Q: The target is an SprT-like domain-containing protein from Nostocales: MEDWQVFCTQWQQRLKLQDWDVNVKIVSLREMGESLSGSVTYNIGKKIADIKLIKPEDYPCDSMRPQDMEETLVHELLHLHFAPLGIENDTPEQLAEEQAINALAKALIQFKRSTTPMENFPEG

The starting nanobody, numbered sequentially, is: QLQLVESGGGLVQAGGSMRLSCAASRNVFLILMGWHRQAPGKQRELVAKILLELTEYADSVKGRFTISRDNTKNTVYLQMNSLKVEDTAVYYCAAYDFETLRFYWGQGTQVTVSS

Predicted structure:
């Protein structure tokens, strides 16, 4: 059984988020209450965050793409860097932020797993 | 936009060391930064890239080159040790901004390694 709290601490160091107190909890789809692979709630002033990740058993079995819990963790952590912007829901700015976070998380995971060959920059 | 200015190139003896710098016109904290090089008659190749503290290197330079960054100076470095004649090239700093999906290139700096 992997220790996702330890993974989170390691990723906080890589992402320069060591000043945040982050708790990670693995939850069922029922406990998540929404069709999300992960979520984060936070308090910017106290630098406290709670991340929930859906357990692997609850991932949709008909997904065209494998679910990646580590990428989801990185995605949720990246929201902490963007949180001070105070971007409102349902705005073009929120959509752009989410797209940037998705692309960043994917790139960071690829870097960490560095499987070669080294590609031209950037990947399309 | 984002402007990149390389410096630090020049002539060096084989076995020597050199450090290249790439100064960016604004903060590059979440920007993918890299160094490419183009030797005479060859295609431009990626040498090293960095995102936050994560790094990746071309096989030909692993163990000899180190990419690093100083976010307080908006600067990325390439430390080149144990230089070989084959490392002779124009070295370019590059950046990719995930928010705007735009590429930026510096003008290049010549590195010449003599035997």

A: All structures and outcomes here are computed predictions, with no experiment behind them.

Q: The first step mutates the binder's glycine 34 to leucine in CDR1, where the glycine only grazes target Phe121. What happens?

A: The mutation is predicted to be very damaging, and no reliable pose emerges. A leucine probably takes up room needed by target Phe121 or by the nanobody's own side chains.

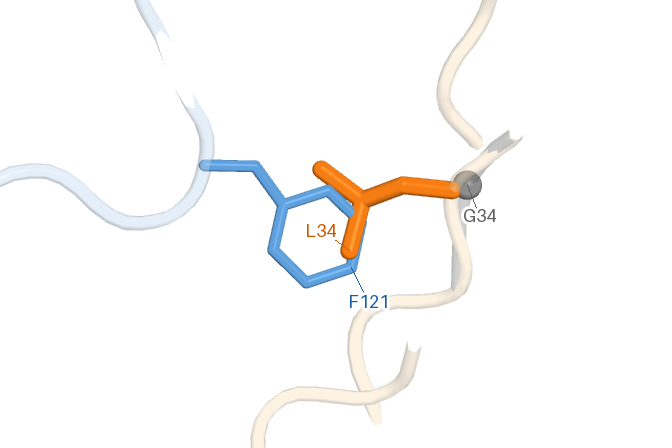
Glycine 34 to leucine, overlaid on the earlier pose, with the old residue gray, the new one orange and target Phe121 blue. Throughout, dashed lines are the polar contacts of just the one model drawn; only those that persist from model to model count as bonds in the text.

Q: In CDR3, Phe98 rests on target Ala103, Leu104 and Ala107. What about phenylalanine 98 to valine?

A: Computed binding goes down sharply, with no credible complex. Valine is probably too short to cover this stretch of helix.

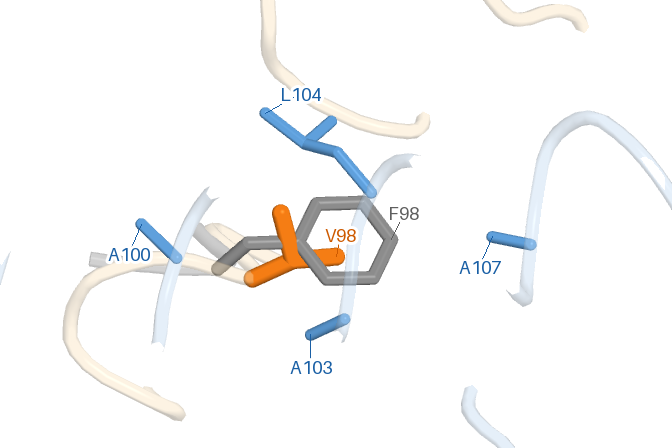
Phenylalanine 98 to valine, overlaid on the earlier pose, with target Ala103, Leu104 and Ala107.

Q: Glu53 in CDR2 forms a salt bridge with target Lys16. How does glutamate 53 to aspartate fare?

A: It is predicted to bind more tightly and becomes the best design so far. The salt bridge moves to target Arg14, which binder Leu52 and Leu54 now also touch. The shorter acid seems to let the loop settle against that arginine.

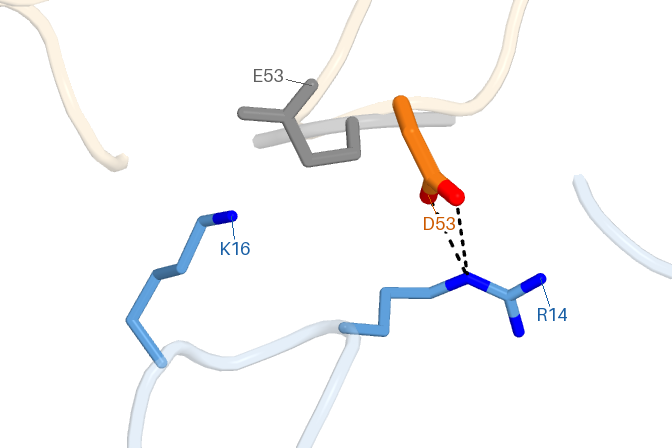
Glutamate 53 to aspartate, with target Arg14 and Lys16.

Q: Next door, Leu52 lies against target Arg14, Leu15 and Leu108. With Asp53 kept, what does leucine 52 to arginine do?

A: Predicted binding is greatly reduced, and the binder cannot be placed with confidence. The likely cause is a positive charge pushed against nonpolar leucines and beside another arginine.

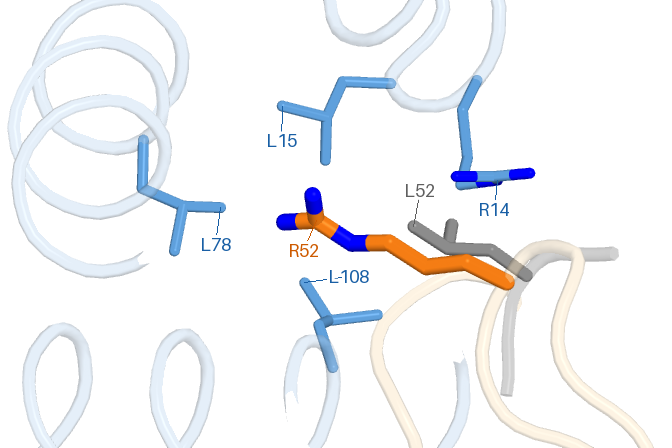
Leucine 52 to arginine, overlaid on the earlier pose, with target Arg14, Leu15 and Leu108.

Q: And leucine 32 to methionine? This CDR1 leucine contacts target Phe111, Phe121 and Pro122.

A: It is predicted to be tolerated, without a gain, so leucine stays. Methionine loses the proline but keeps both phenylalanines, suggesting that either nonpolar side chain suits those rings.

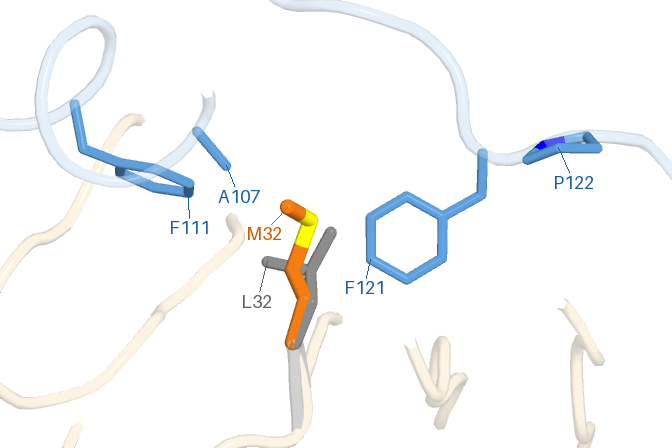
Leucine 32 to methionine, with target Phe111, Phe121 and Pro122.

Q: Back at the binder's ring over target Ala103, Leu104 and Ala107, what comes of phenylalanine 98 to leucine?

A: The variant scores far below the best design so far and has no dependable pose. Taken with valine, this suggests that hydrophobicity is not enough: the small alanines may leave a shallow surface that a broad ring covers better.

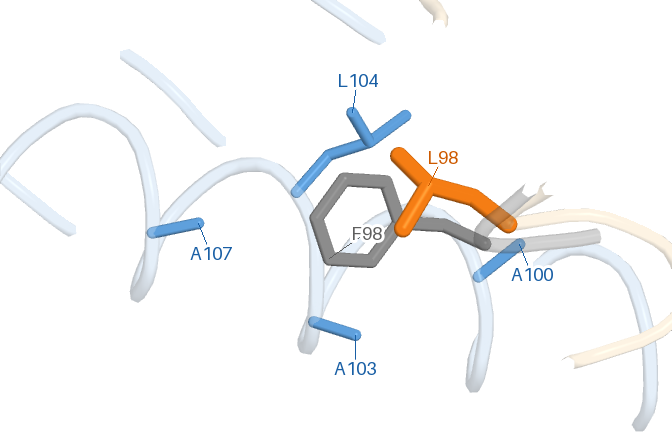
Phenylalanine 98 to leucine, overlaid on the earlier pose, with target Ala103, Leu104 and Ala107.

Q: Glu99 in CDR3 touches target Phe82 and Ala100. What follows from glutamate 99 to arginine?

A: The charge reversal is predicted to be advantageous and is carried forward. Arg99 keeps only target Phe82, while binder Leu30 shifts from target Leu104 to Leu78 and His81. Binder Lys49 loses target Met118, and binder Phe103 loses target Pro122. The benefit may come from removing an acid from a largely nonpolar patch.

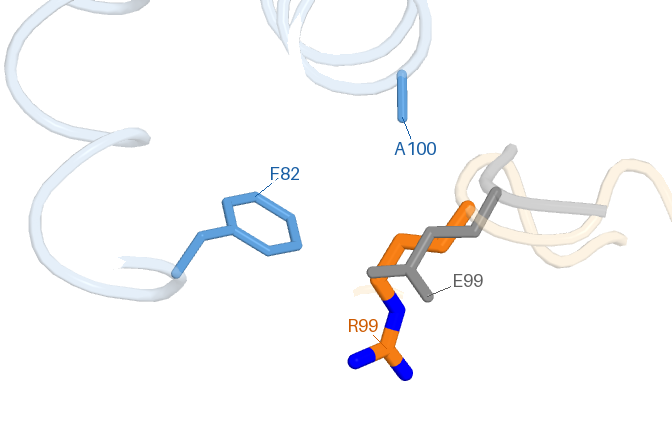
Glutamate 99 to arginine, with target Phe82 and Ala100.

Q: Ala58 in CDR2 just brushes target Met118. Does alanine 58 to threonine matter?

A: Predicted binding is essentially unchanged, and alanine stays. Threonine makes no lasting target contact, as might be expected at the rim, though binder Phe103 regains target Pro122.

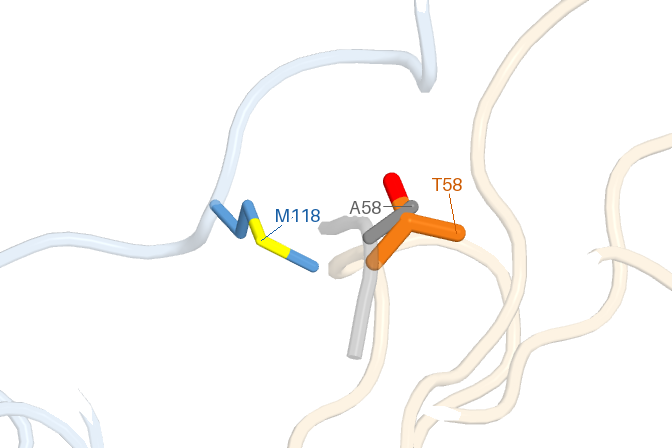
Alanine 58 to threonine, with target Met118.

Q: What about glutamate 56 to aspartate, where CDR2 leans on target Phe111?

A: It scores level with the best design so far and is not kept. Aspartate still reaches that ring, so the extra length seems unnecessary. Binder Phe103 picks up target Pro122 and Glu123 without evident benefit.

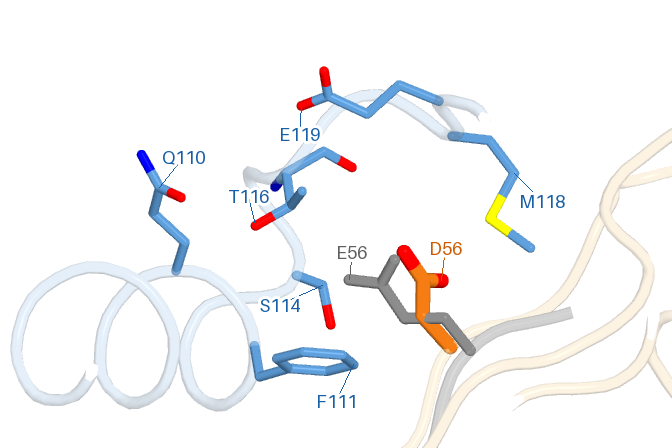
Glutamate 56 to aspartate, with target Phe111, Thr116 and Met118.

Q: Binder Arg99 touches target Phe82. How does arginine 99 to tryptophan compare?

A: Computed binding holds steady, so arginine remains. Tryptophan spreads over target Phe82, Leu85, Ile87, Glu97 and Ala100, yet the wider footprint brings no advantage. With target Glu97 so close, the earlier gain may reflect relief from repulsion between acids.

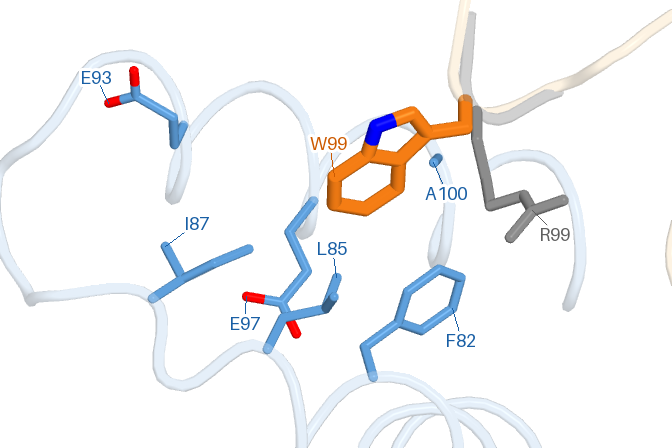
Arginine 99 to tryptophan, with target Phe82, Leu85, Ile87, Glu97 and Ala100.

Q: Leu54 in CDR2 sits among target Arg14, Leu108, Phe111 and Lys112. What does leucine 54 to isoleucine do?

A: The variant is predicted to bind far more weakly. Isoleucine keeps target Phe111 and Lys112 and gains Trp11, but loses Leu108 and Arg14. Binder Leu52 and Asp53 also lose their packing against that arginine, and binder Leu30 trades target His81 for Leu104. Branching nearer the backbone probably disturbs the fit of the whole CDR2 loop.

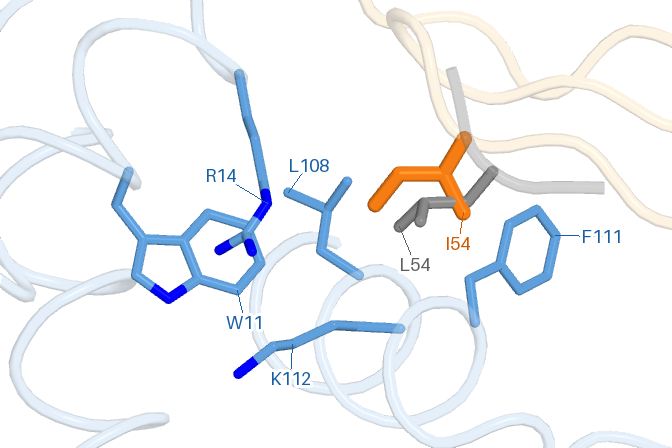
Leucine 54 to isoleucine, with target Trp11, Arg14, Leu108, Phe111 and Lys112.

Q: This step repeats phenylalanine 98 to leucine, now beside binder Arg99. The ring still covers target Ala103, Leu104 and Ala107. What is the result?

A: Predicted binding is again much reduced. This time there is a pose, in which leucine holds target Leu104 but misses both alanines, supporting the idea that the ring's breadth matters. Binder Leu30 also moves from target His81 to Leu104.

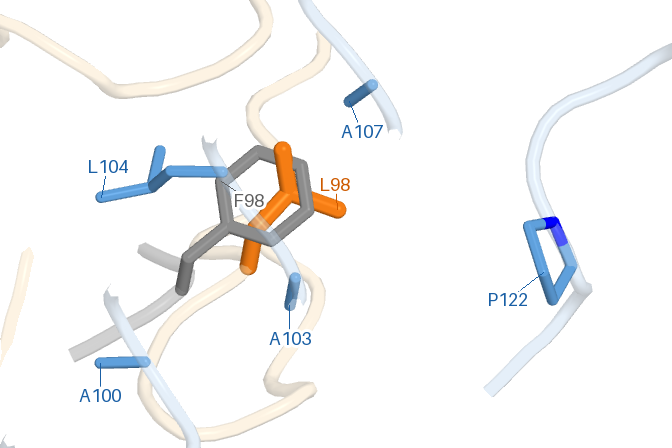
Phenylalanine 98 to leucine, with target Ala103, Leu104 and Ala107.

Q: Lys49 in CDR2 lies along target Phe111 and Phe121 and hydrogen-bonds to the backbone of target Glu119. What happens with lysine 49 to glycine?

A: The mutation is predicted to be tolerated, though it is not adopted. Glycine only skims target Phe111 and Met118, and binder Leu51 exchanges target Phe111 for Ala107. The contacts do not explain why losing so much costs so little.

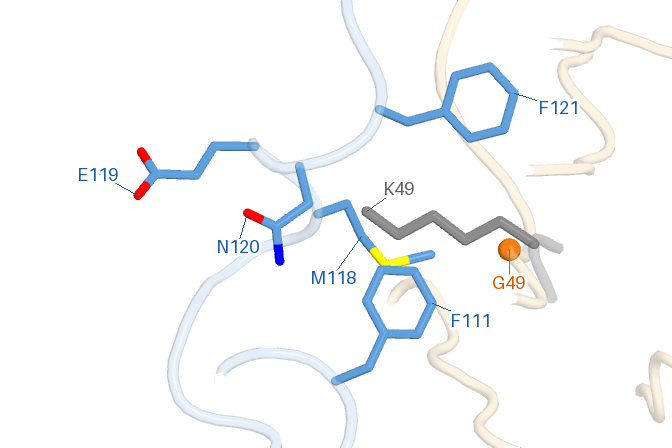
Lysine 49 to glycine, with target Phe111, Met118, Glu119 and Phe121.

Q: Its CDR2 neighbor hardly reaches target Phe111. How does isoleucine 50 to tyrosine fare?

A: Computed binding goes down. Tyrosine makes the same marginal contact, so the cost may lie within the nanobody, where a bulky ring could unsettle the loop.

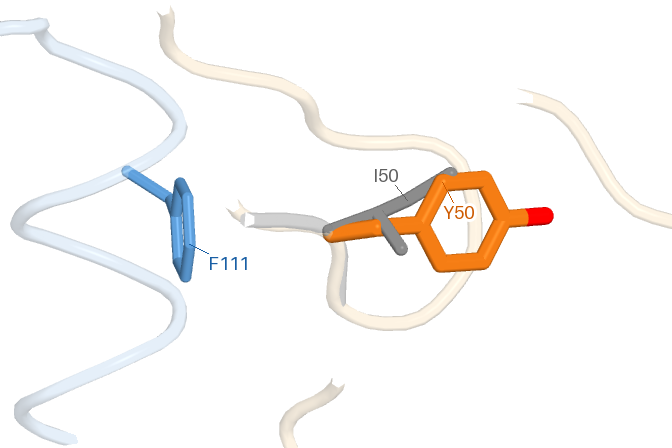
Isoleucine 50 to tyrosine, with target Phe111.

Q: And the binder's alanine 58 to valine, at that glancing contact with target Met118?

A: It scores about the same, and alanine is retained. Valine's contact is just as faint, although binder Lys49 regains target Met118. As with threonine, the position looks peripheral.

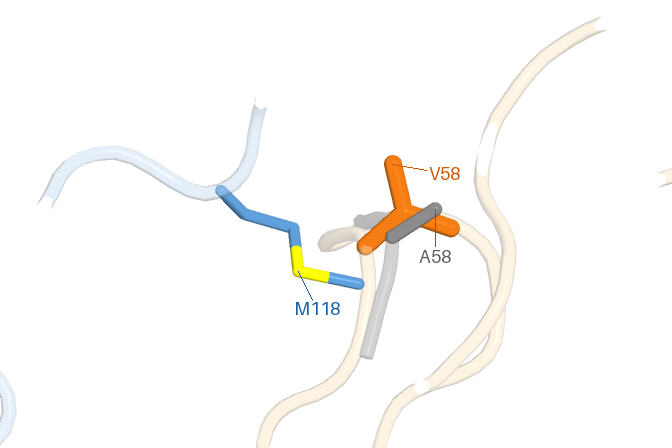
Alanine 58 to valine, with target Met118.

Q: In CDR3, binder Phe103 rests against target Phe121. What does phenylalanine 103 to threonine bring?

A: Predicted binding is greatly improved, making this the best design so far. Threonine still touches target Phe121 and adds a hydrogen bond to the backbone of target Pro122. Binder His36 gains target Asn120, and binder Leu30 gains target Phe82 and Leu104, while binder Leu54 loses target Leu108 and Lys112. A small polar side chain probably lets the target's tail sit closer and helps anchor it.

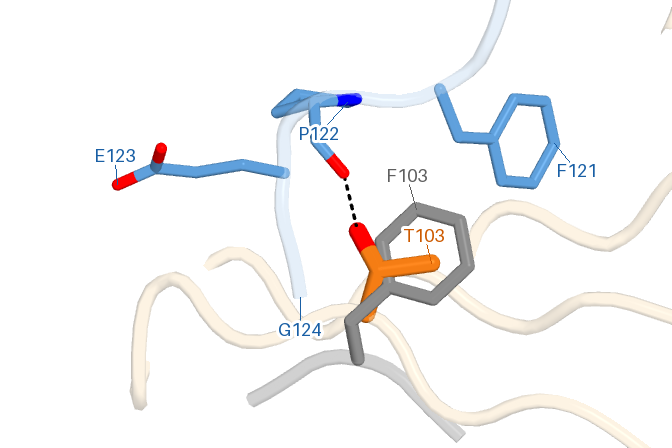
Phenylalanine 103 to threonine, with target Phe121, Pro122, Glu123 and Gly124.

Q: With Thr103 kept, binder Arg99 still contacts target Phe82. What about arginine 99 to isoleucine?

A: Predicted binding is about unchanged, so arginine stays. Isoleucine keeps target Phe82, though binder Leu30 loses it. Since tryptophan and isoleucine both match arginine, lacking the acid seems to matter more than carrying a positive charge.

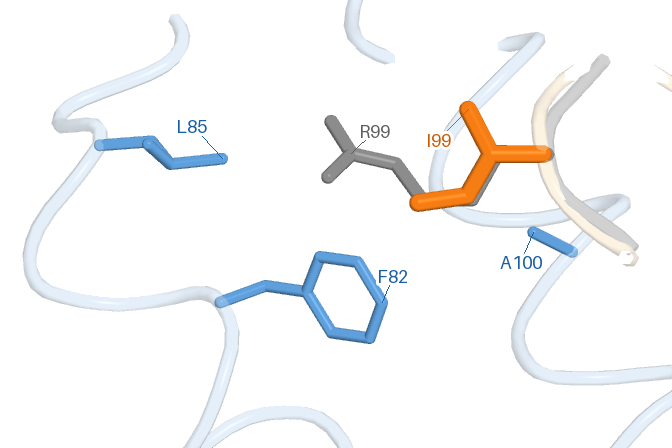
Arginine 99 to isoleucine, with target Phe82, Leu85 and Ala100.

Q: Met33 in CDR1 makes only slight contact with target Phe121. How does methionine 33 to valine do?

A: Computed binding hardly moves, and the mutation is set aside. Valine is similarly distant, suggesting that this side chain contributes little directly. Binder Leu30 again loses target Phe82.

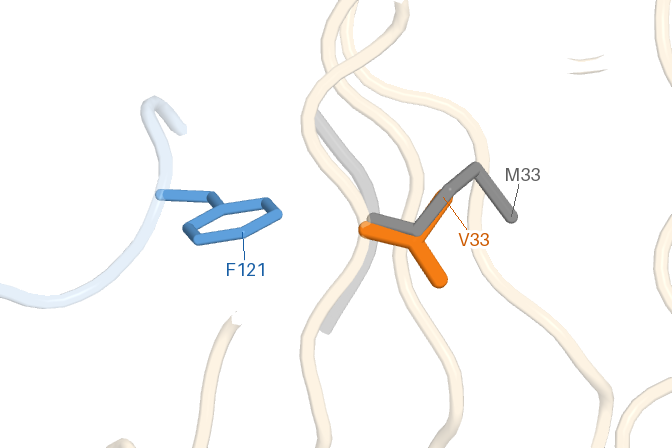
Methionine 33 to valine, with target Phe121.

Q: Leu101 in CDR3 has no consistent contact with the target. What comes of leucine 101 to glycine?

A: It is predicted to be tolerated but is not carried forward. Glycine likewise stays off the target, which probably explains the indifference. Binder Leu30 slips from target Phe82 here too.

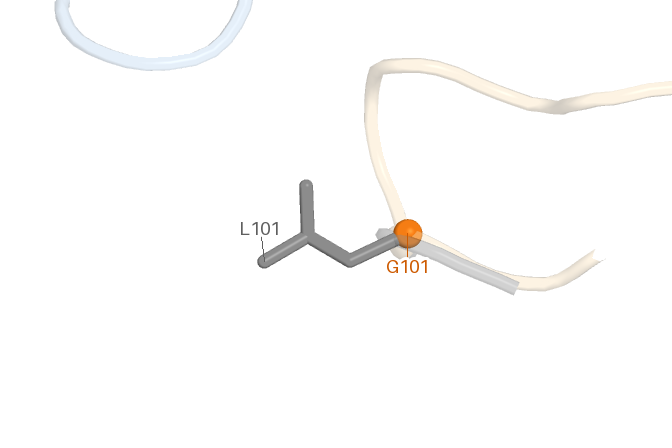
Leucine 101 to glycine, with no target residue near enough to draw.

Q: Which design is best overall?

A: The one combining glutamate 53 to aspartate, glutamate 99 to arginine and phenylalanine 103 to threonine. It scores far above the start, with a confidently predicted interface: QLQLVESGGGLVQAGGSMRLSCAASRNVFLILMGWHRQAPGKQRELVAKILLDLTEYADSVKGRFTISRDNTKNTVYLQMNSLKVEDTAVYYCAAYDFRTLRTYWGQGTQVTVSS

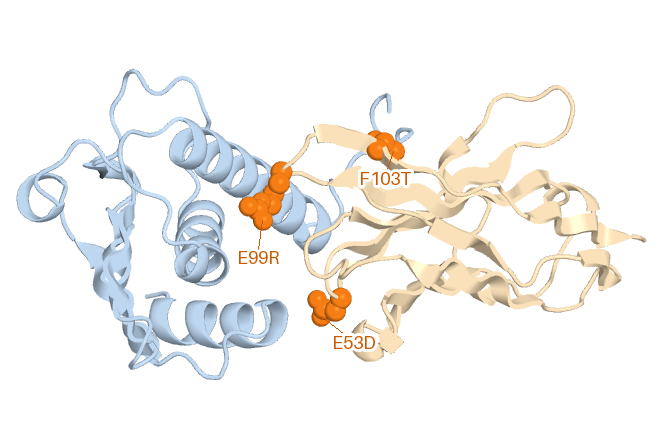
The final complex, with the target pale blue, the binder pale orange and the side chains that differ from the start as orange spheres.

Q: What does this target want from a binder?

A: The predictions favor well-fitted nonpolar side chains on its helices: the binder's Phe98 ring over target Ala103, Leu104 and Ala107, and binder leucines 51, 52 and 54 across target Leu15, Leu108 and Phe111. Beside these, they favor a short acid, Asp53, paired with target Arg14. Near target Phe82, binder position 99 does better with arginine than glutamate, and equally well with tryptophan or isoleucine.

In the target's tail, Phe121 is surrounded by binder Leu32, His36, Leu46, Ala94 and Tyr96, of which only Leu32 is varied here, with methionine tolerated. The predictions favor keeping glycine at binder position 34 and placing threonine at 103, where it hydrogen-bonds to the tail's backbone. Binder positions 33, 49, 56, 58 and 101 accept the substitutions tried.

For predicted binding, the things to avoid in the binder are bulk at 34, tyrosine at 50, a positive charge at 52, isoleucine at 54 and a smaller aliphatic side chain in place of the ring at 98.